# A nanobody against the PrpR N-terminal domain: mutations at the interface

A tryptophan one residue from the end of the chain marks this site on the PrpR N-terminal domain-containing protein of *Clostridioides difficile*. Its broad indole ring offers both a packing surface and a hydrogen-bond donor. The binder is a 124-residue nanobody, numbered sequentially.

Target sequence: MKEILVIAPTKGTYEKSIHIVKKNKYTNIDVVFGNLKEGIPLAEKSINHGTRIIISRGGTYNMLKATYNIPIVEIKVDAYDIIKSYKEVKKFQRTIWNNWI

Starting nanobody: QVQLVESGGGLVQAGGSLRLSCAASGRTLSILAMGWFRQAPGKEREFVAAISVSGGTTYYADSVKGRFTISRDNAKNTVYLQMNSLKPEDTAVYYCAAKYFSDSSSGLSTLDYWGQGTQVTVSS

The predicted pose of the binder on its target:
């Protein structure tokens, strides 16, 4: 199961996100397409299978952040910002472990 | 917001094995990782092993590598520590810990929750 889920609320964001993930060879990340009504069921399914970090955008981001107490990180402008979001997630993942190990 | 209950501790002879369990309850979906620490009398608490909730990341202290195995069941609310080839220096109170997500105004952060501990005693 992947640790990171990207929920892309539009087809354009989805296609760009897939391209960026492949181009940059990011691992442990799933990209799914889902609008507002689809976002919660998609997140819930993934969380139940062990996902604990979600990257999303716009209204989907706001809805997920209001619903779940897990790390939810925003793609603020366009799909290019998935690189910034992923780097923020990787930085946070390191802080999870640093004061334990 | 979560409770951690350890079990499986006890007295065992050197060379023996024990399996510790830690059951999490409460708001468990906010747990990002679980782990084990131990504290022997007169010593500081030390890291033993940890696992991510996804199961994709594990860590071990050098002193236990090859002897201890951390694992998690399909329910994802219970973590285990299989302790093999036990030595007297493994004698300690073993604590379960959970890394819990805490959103703050300054960004992404976490808190640690701790169990009450379970005594492991290894006799020679």
């Amino acid at each position: 199961m992947k640790e990171i889920l990207v929920i892309a609320p539009t087809k354009g964001t989805y296609e760009k996100s897939i391209h960026i993930v492949k181009k940059n060879k990011y691992t442990n990340i799933d990209v799914v397409f889902g609008n507002l009504k689809e976002g919660i069921p998609l997140a819930e399914k993934s969380i139940n299978h062990g996902t604990r970090i979600i990257i999303s955008r716009g209204g989907t981001y706001n809805m997920l952040k209001a619903t779940y107490n897990i790390p939810i990180v925003e793609i603020k402008v366009d799909a290019y910002d998935i690189i910034k979001s992923y780097k923020e997630v990787k930085k946070f993942q390191r802080t999870i472990w640093n004061n334990w190990i | 917001q979560v409770q951690l209950v350890e079990s499986g501790g006890g007295l065992v002879q050197a060379g023996g094995s024990l399996r510790l369990s830690c059951a999490a309850s409460g708001r468990t979906l906010s747990i990002l990782a679980m782990g084990w620490f131990r504290q022997a009398p007169g010593k500081e608490r030390e890291f033993v092993a940890a696992i991510s909730v996804s199961g994709g990341t594990t860590y071990y202290a050098d002193s236990v590598k090859g002897r201890f195995t951390i694992s998690r069941d399909n329910a994802k609310n219970t973590v285990y520590l299989q302790m093999n080839s036990l030595k007297p220096e493994d004698t300690a109170v073993y604590y379960c810990a959970a890394k819990y997500f805490s959103d703050s105004s300054s960004g992404l952060s976490t808190l640690d929750y701790w169990g009450q501990g379970t005594q492991v005693t290894v006799s020679s």

All structures here are computed, and every effect on binding is a prediction drawn from them, not a measurement.

In the starting complex, nanobody framework residues Phe37 and Phe47 lie against target Trp100. The CDR2 loop covers target Trp97, CDR1 meets target Arg52, and CDR3 reaches target Pro71 and Phe92. Each mutant is made from, and compared with, the reference: the best design so far.

## Thr57Ser/Lys99Arg/Phe101Leu/Asp112Asn

This mutant is predicted to bind far less tightly than the reference. It yields no reliable pose. The original residues hydrogen-bond to target Glu3, Ile96, Asn69 and Trp100, respectively. The substitutions look conservative, but they disturb four contact points at once, and none can be singled out.

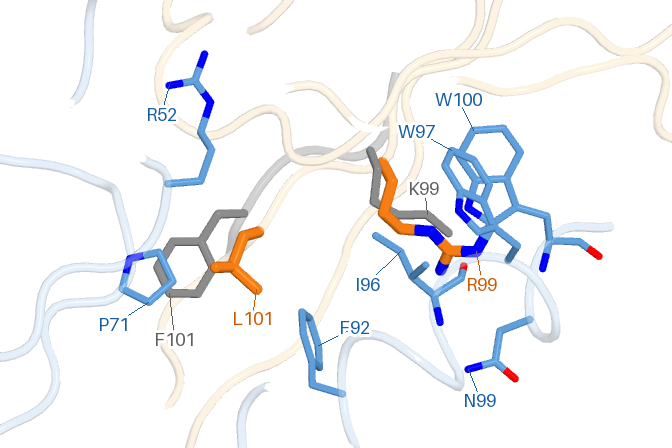
Lys99Arg and Phe101Leu near target Pro71, Phe92, Ile96 and Trp100, with old side chains gray, new ones orange and target residues blue. Each close-up shows one of several predicted models, with close polar atoms joined by dashes; only those that persist from model to model count as bonds in the text.

## Thr28Ser/Tyr59Arg

Predicted affinity is far lower, and the binding mode becomes uncertain. Nanobody Thr28 only grazes target Arg52, whereas Tyr59 lies against target Trp97 and Ile101. Replacing that ring with a charged chain is the likelier cause, though the pair is not separated.

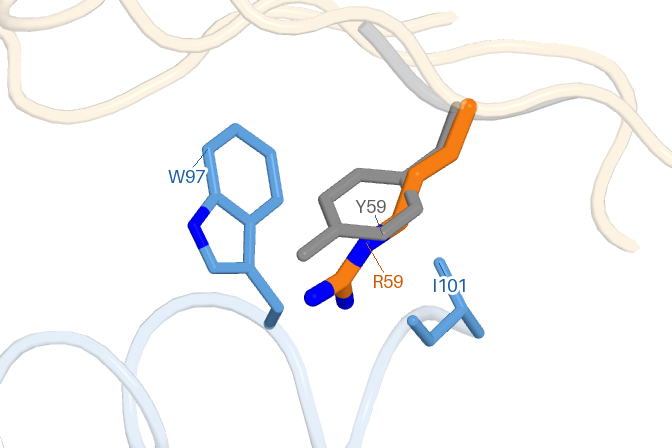
Tyr59Arg overlaid on the reference pose, beside target Trp97 and Ile101.

## Thr110Val

Under Thr110Val, modelled binding is essentially unaffected. Valine matches threonine in shape and keeps its contact with target Phe92, so the hydroxyl appears dispensable. Nanobody Asp112 loses its packing against target Trp100, and the reference stays.

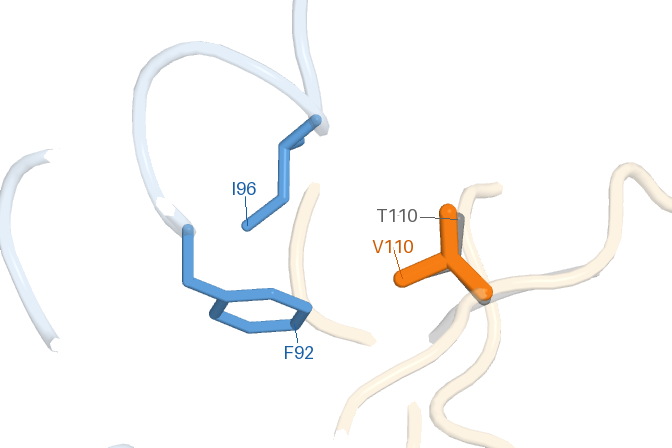
Thr110Val beside target Phe92 and Ile96.

## Ile31Val/Leu32Arg

The complex is predicted to be far weaker, with no dependable pose. Nanobody Ile31 bonds to target Arg52 through its backbone, which valine could also do. Leu32, however, nestles among target Arg52, Pro71, Phe92 and Ile96. An arginine there would probably bury a positive charge beside another.

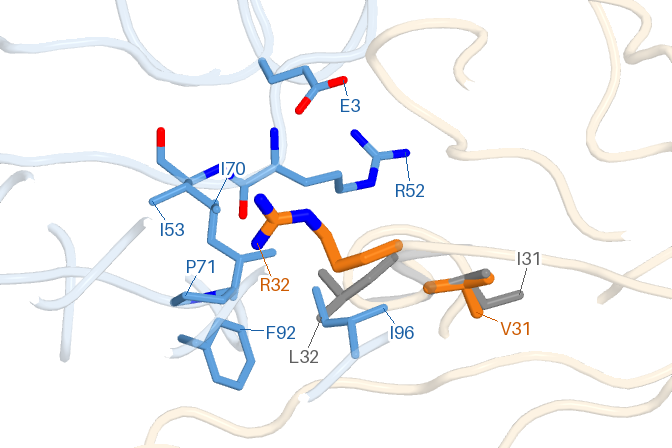
Ile31Val and Leu32Arg overlaid on the reference pose, among target Arg52, Pro71, Phe92 and Ile96.

## Asp103Ser

This mutant shows about the same predicted binding. Serine gives up the salt bridge to target Lys65, and three CDR1 residues lose contact with target Arg52. The contacts do not explain this tolerance, but the salt bridge seems to be worth little.

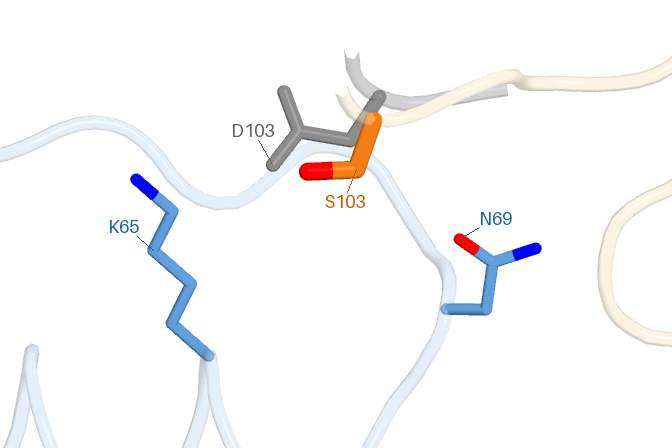
Asp103Ser near target Lys65 and Asn69.

## Leu29Val/Ser52Thr/Tyr100Met/Asp112Trp

The prediction classes this mutant as strongly affinity-reducing, and its placement is unresolved. The most drastic mutation puts a bulky ring where nanobody Asp112 hydrogen-bonds to target Trp100. Added branching at nanobody position 52 might also crowd target Trp97.

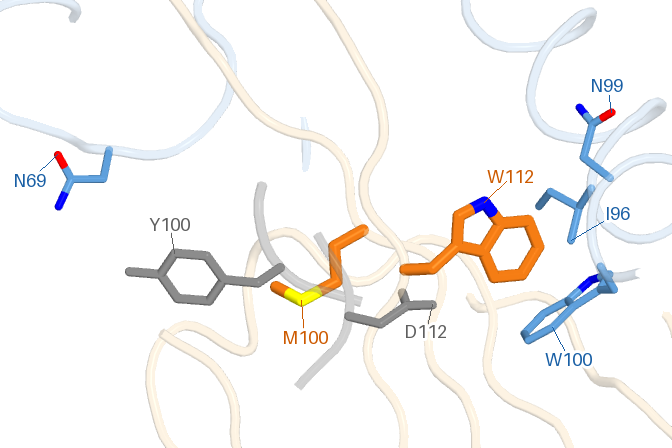
Asp112Trp and Tyr100Met near target Asn69, Ile96, Asn99 and Trp100.

## Ser109Arg

Ser109Arg is expected to bind about as well as the reference. Both side chains merely brush target Phe92. Elsewhere, nanobody Ser54 gains a hydrogen bond to the backbone of target Gly50, while Thr57 slips off target Trp97. The mutation is not kept.

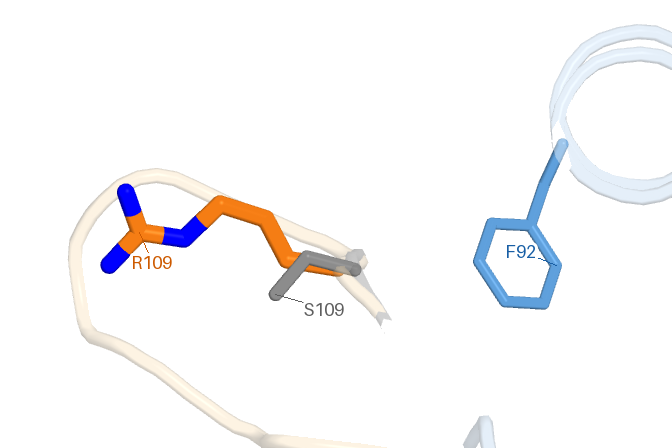
Ser109Arg near target Phe92.

## Phe101His

Computed affinity is lower, and no pose is well supported. Nanobody Phe101 packs against target Asn69, Ile70, Pro71 and Phe92, while its backbone bonds to Asn69. The smaller, more polar imidazole probably suits this largely nonpolar surface less well.

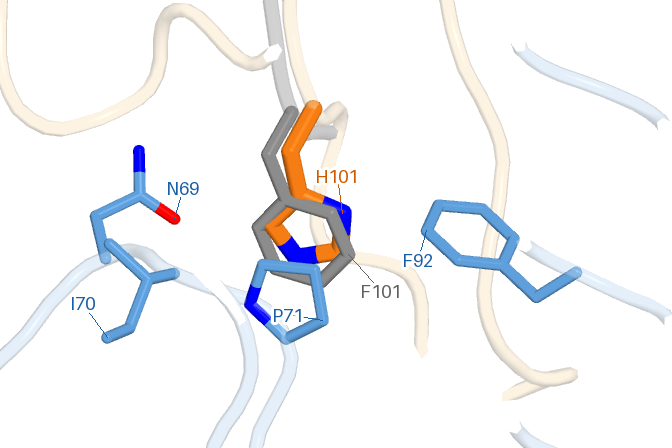
Phe101His among target Asn69, Ile70, Pro71 and Phe92.

## Thr28Ser/Tyr59Ser/Lys99Ile/Tyr100Leu

Under these mutations, predicted binding is far worse and the docking is ambiguous. Nanobody Lys99 hydrogen-bonds to target Asn99 and the Ile96 backbone, which an isoleucine side chain cannot do. Serine also removes the Tyr59 ring from target Trp97 and Ile101. Either loss could matter.

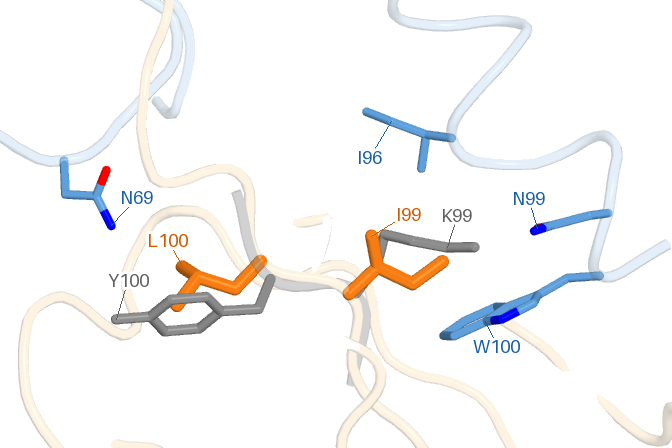
Lys99Ile and Tyr100Leu overlaid on the reference pose, near target Asn69, Ile96, Asn99 and Trp100.

## Asp103Arg

The modelled complex is tighter, and this mutant becomes the reference. Arginine abandons the salt bridge, packs along target Lys65 and hydrogen-bonds to the backbone of target Ile70. Because serine is neutral in effect here, the gain probably comes from these new contacts rather than from removing the acid. A long side chain can reach a backbone carbonyl even beside a like charge.

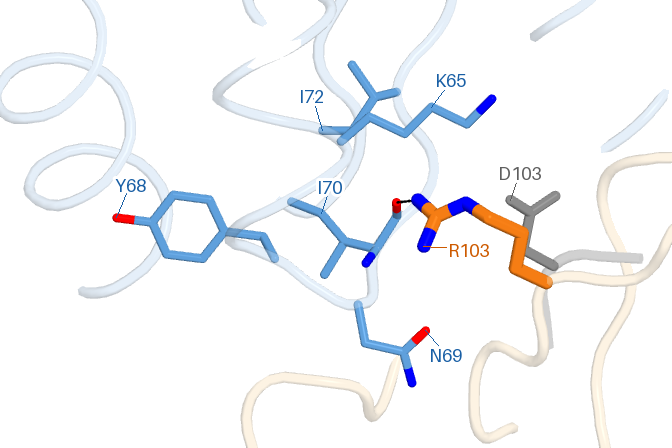
Asp103Arg near target Lys65, Asn69 and Ile70.

## Thr57Arg

This mutant shows little change in predicted binding and is not retained. Arginine loses threonine's packing on target Trp97 and approaches the positive target Lys90, while nanobody Ser54 loses a hydrogen bond to target Glu3. No compensating contact is evident.

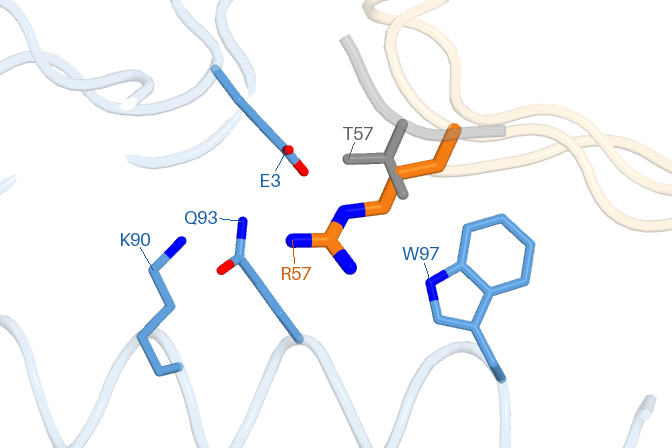
Thr57Arg near target Glu3, Lys90 and Trp97.

## Leu29Phe/Phe101Arg

This pair is predicted to be strongly affinity-reducing, leaving no credible pose. Arginine replaces the ring that covers target Pro71 and Phe92, plausibly a harsher version of the histidine mismatch. The larger residue at nanobody position 29 may also fit poorly against target Ile47.

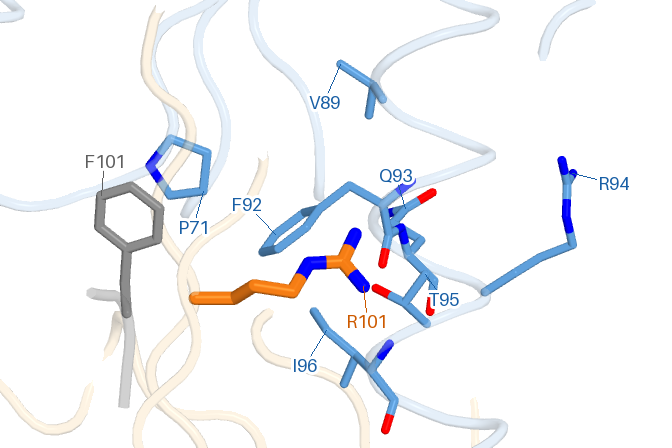
Phe101Arg overlaid on the reference pose, near target Pro71, Phe92 and Ile96.

## Gly56Glu/Leu108Phe

This mutant is predicted to bind more tightly, and both mutations enter the reference. Nanobody Phe108 keeps leucine's contacts with target Pro71 and Phe92 and extends to Val73. Nanobody Glu56 packs on target Lys2 and Asn28 and bonds to the backbone of Glu3, though it sits near that residue's negative charge. Either could supply the gain.

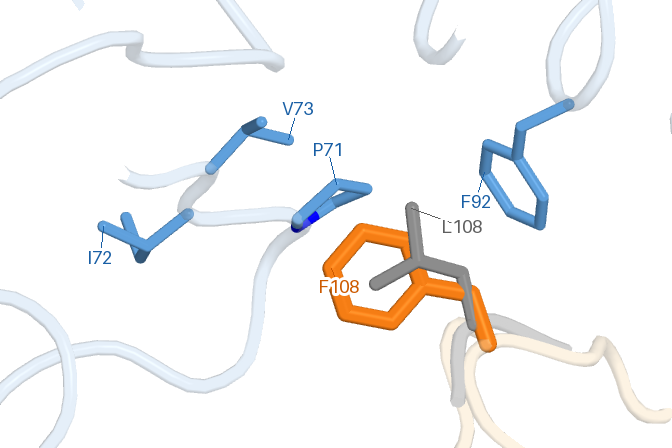
Leu108Phe against target Pro71, Val73 and Phe92.

## Phe101Ile

Predicted affinity is far lower. Isoleucine still touches target Ile70, Pro71 and Phe92, but both packing and the backbone hydrogen bond to target Asn69 disappear. Nanobody Ser30 loses its hold on Asn69 too. Hydrophobicity alone seems insufficient: the flat ring may help keep both loops seated around this asparagine.

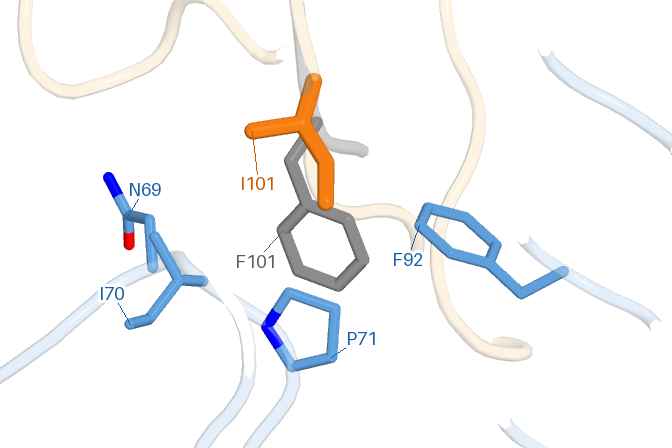
Phe101Ile among target Asn69, Ile70, Pro71 and Phe92.

## Glu56Gly/Ser102Tyr

Under this pair, computed binding is about the same, so the reference stands. Glycine surrenders the glutamate's contacts with target Lys2, Glu3 and Asn28, and nanobody Tyr102 only skims target Asn69. This points to Phe108 as the source of the earlier gain, unless the tyrosine masks a loss.

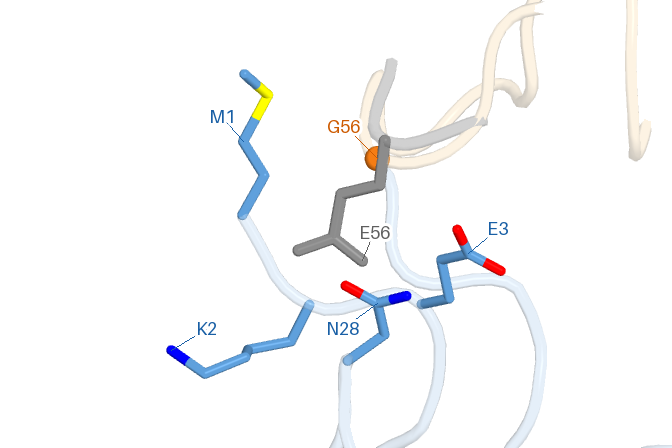
Glu56Gly near target Lys2, Glu3 and Asn28.

## Ala50Arg

The complex is expected to be far weaker and has no settled geometry. The methyl group of nanobody Ala50 fits against both target Trp97 and Trp100. Arginine can stack favorably on tryptophan, but here it probably has no room.

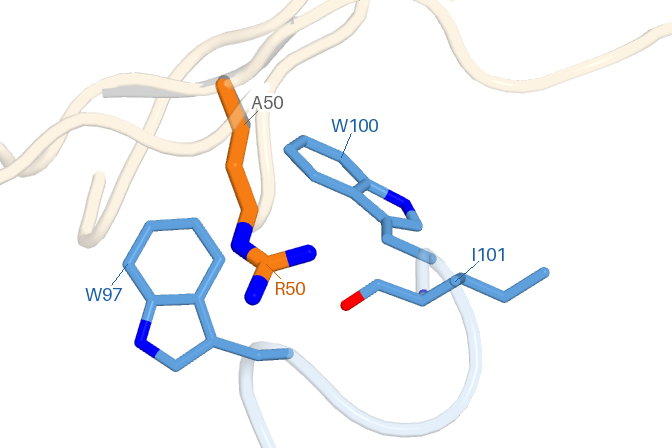
Ala50Arg overlaid on the reference pose, against target Trp97, Trp100 and Ile101.

## Leu29Ser/Glu56Gly/Thr57Arg/Leu111Lys

This mutant shows improved predicted binding and becomes the reference. Nanobody Ser29 loses leucine's packing on target Ile47 but keeps the backbone bond to Arg52. Arg57 leaves target Trp97 and now forms a salt bridge with Glu3, although it remains near Lys90. Nanobody Gly56 and Lys111 make no steady contact, and Val53 loses touch with target Gly50.

The salt bridge is an attractive explanation, but Thr57Arg alone gives no gain in an earlier reference, so the improvement belongs to the combination.

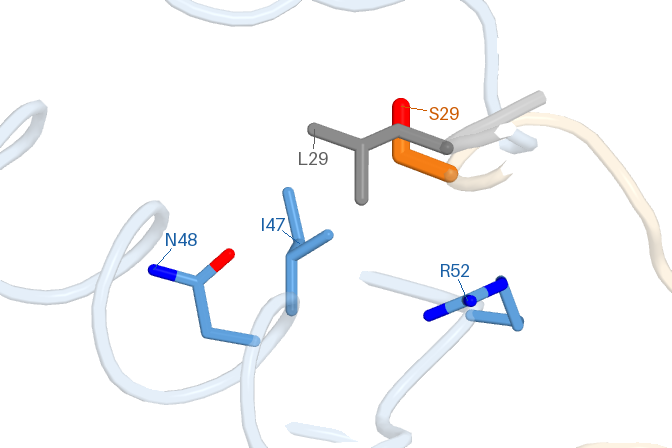
Leu29Ser near target Ile47, Asn48 and Arg52.

## Phe101Tyr

The model classes this mutation as affinity-reducing. Tyrosine preserves all of phenylalanine's contacts, and nanobody Phe108 even gains one with target Glu88. However, nanobody Arg103 loses its bond to the backbone of target Ile70. The extra hydroxyl may unsettle the loop around a closely fitted ring.

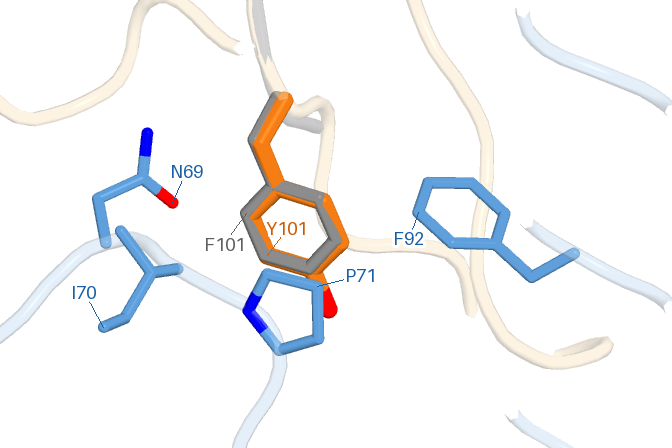
Phe101Tyr among target Asn69, Ile70, Pro71 and Phe92.

## Ser29Met/Ile31Tyr

This mutant is predicted to bind far less tightly, and no convincing pose emerges. Both nanobody positions bond to target Arg52 through their backbones. Larger side chains might shift CDR1 out of reach, though the two mutations cannot be judged separately.

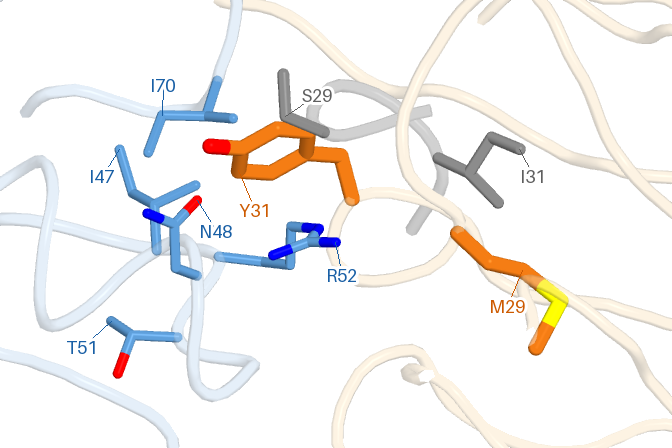
Ser29Met and Ile31Tyr overlaid on the reference pose, near target Ile47, Arg52 and Ile70.

## The resulting design and what the target asks for

The best design is Leu29Ser/Thr57Arg/Asp103Arg/Leu108Phe/Leu111Lys, with position 56 back to glycine. Its interface is modelled with confidence, and it is predicted to bind far better than the starting nanobody.

Final nanobody: QVQLVESGGGLVQAGGSLRLSCAASGRTSSILAMGWFRQAPGKEREFVAAISVSGGRTYYADSVKGRFTISRDNAKNTVYLQMNSLKPEDTAVYYCAAKYFSRSSSGFSTKDYWGQGTQVTVSS

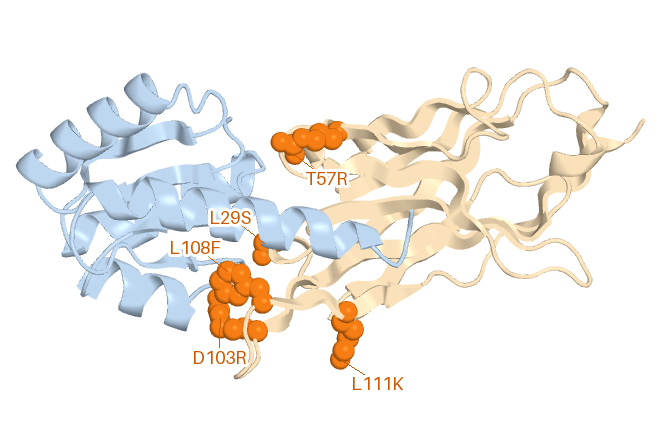
The final complex, with the target pale blue, the nanobody pale orange and side chains that differ from the start as orange spheres.

Around target Trp97 and Trp100, the predictions favor the original nanobody surface: a small Ala50, aromatic Phe37, Phe47 and Tyr59, and hydrogen bonds from Lys99 and Asp112. Apart from position 50, support comes from contacts and combined mutations.

At target Pro71 and Phe92, they favor nonpolar packing from nanobody Leu32, Phe108 and especially Phe101, where histidine, isoleucine and tyrosine each fall short. Around this core, they favor a long donor at nanobody position 103 for the target Ile70 backbone, and a CDR1 that keeps its bonds to target Arg52 and Asn69. Nanobody Arg57 can pair with target Glu3, while positions 109 and 110 tolerate the substitutions tried.

The predictions argue against bulk beside the tryptophans, charge in the nonpolar core, and any mutation that loosens the nanobody's hold on target Asn69.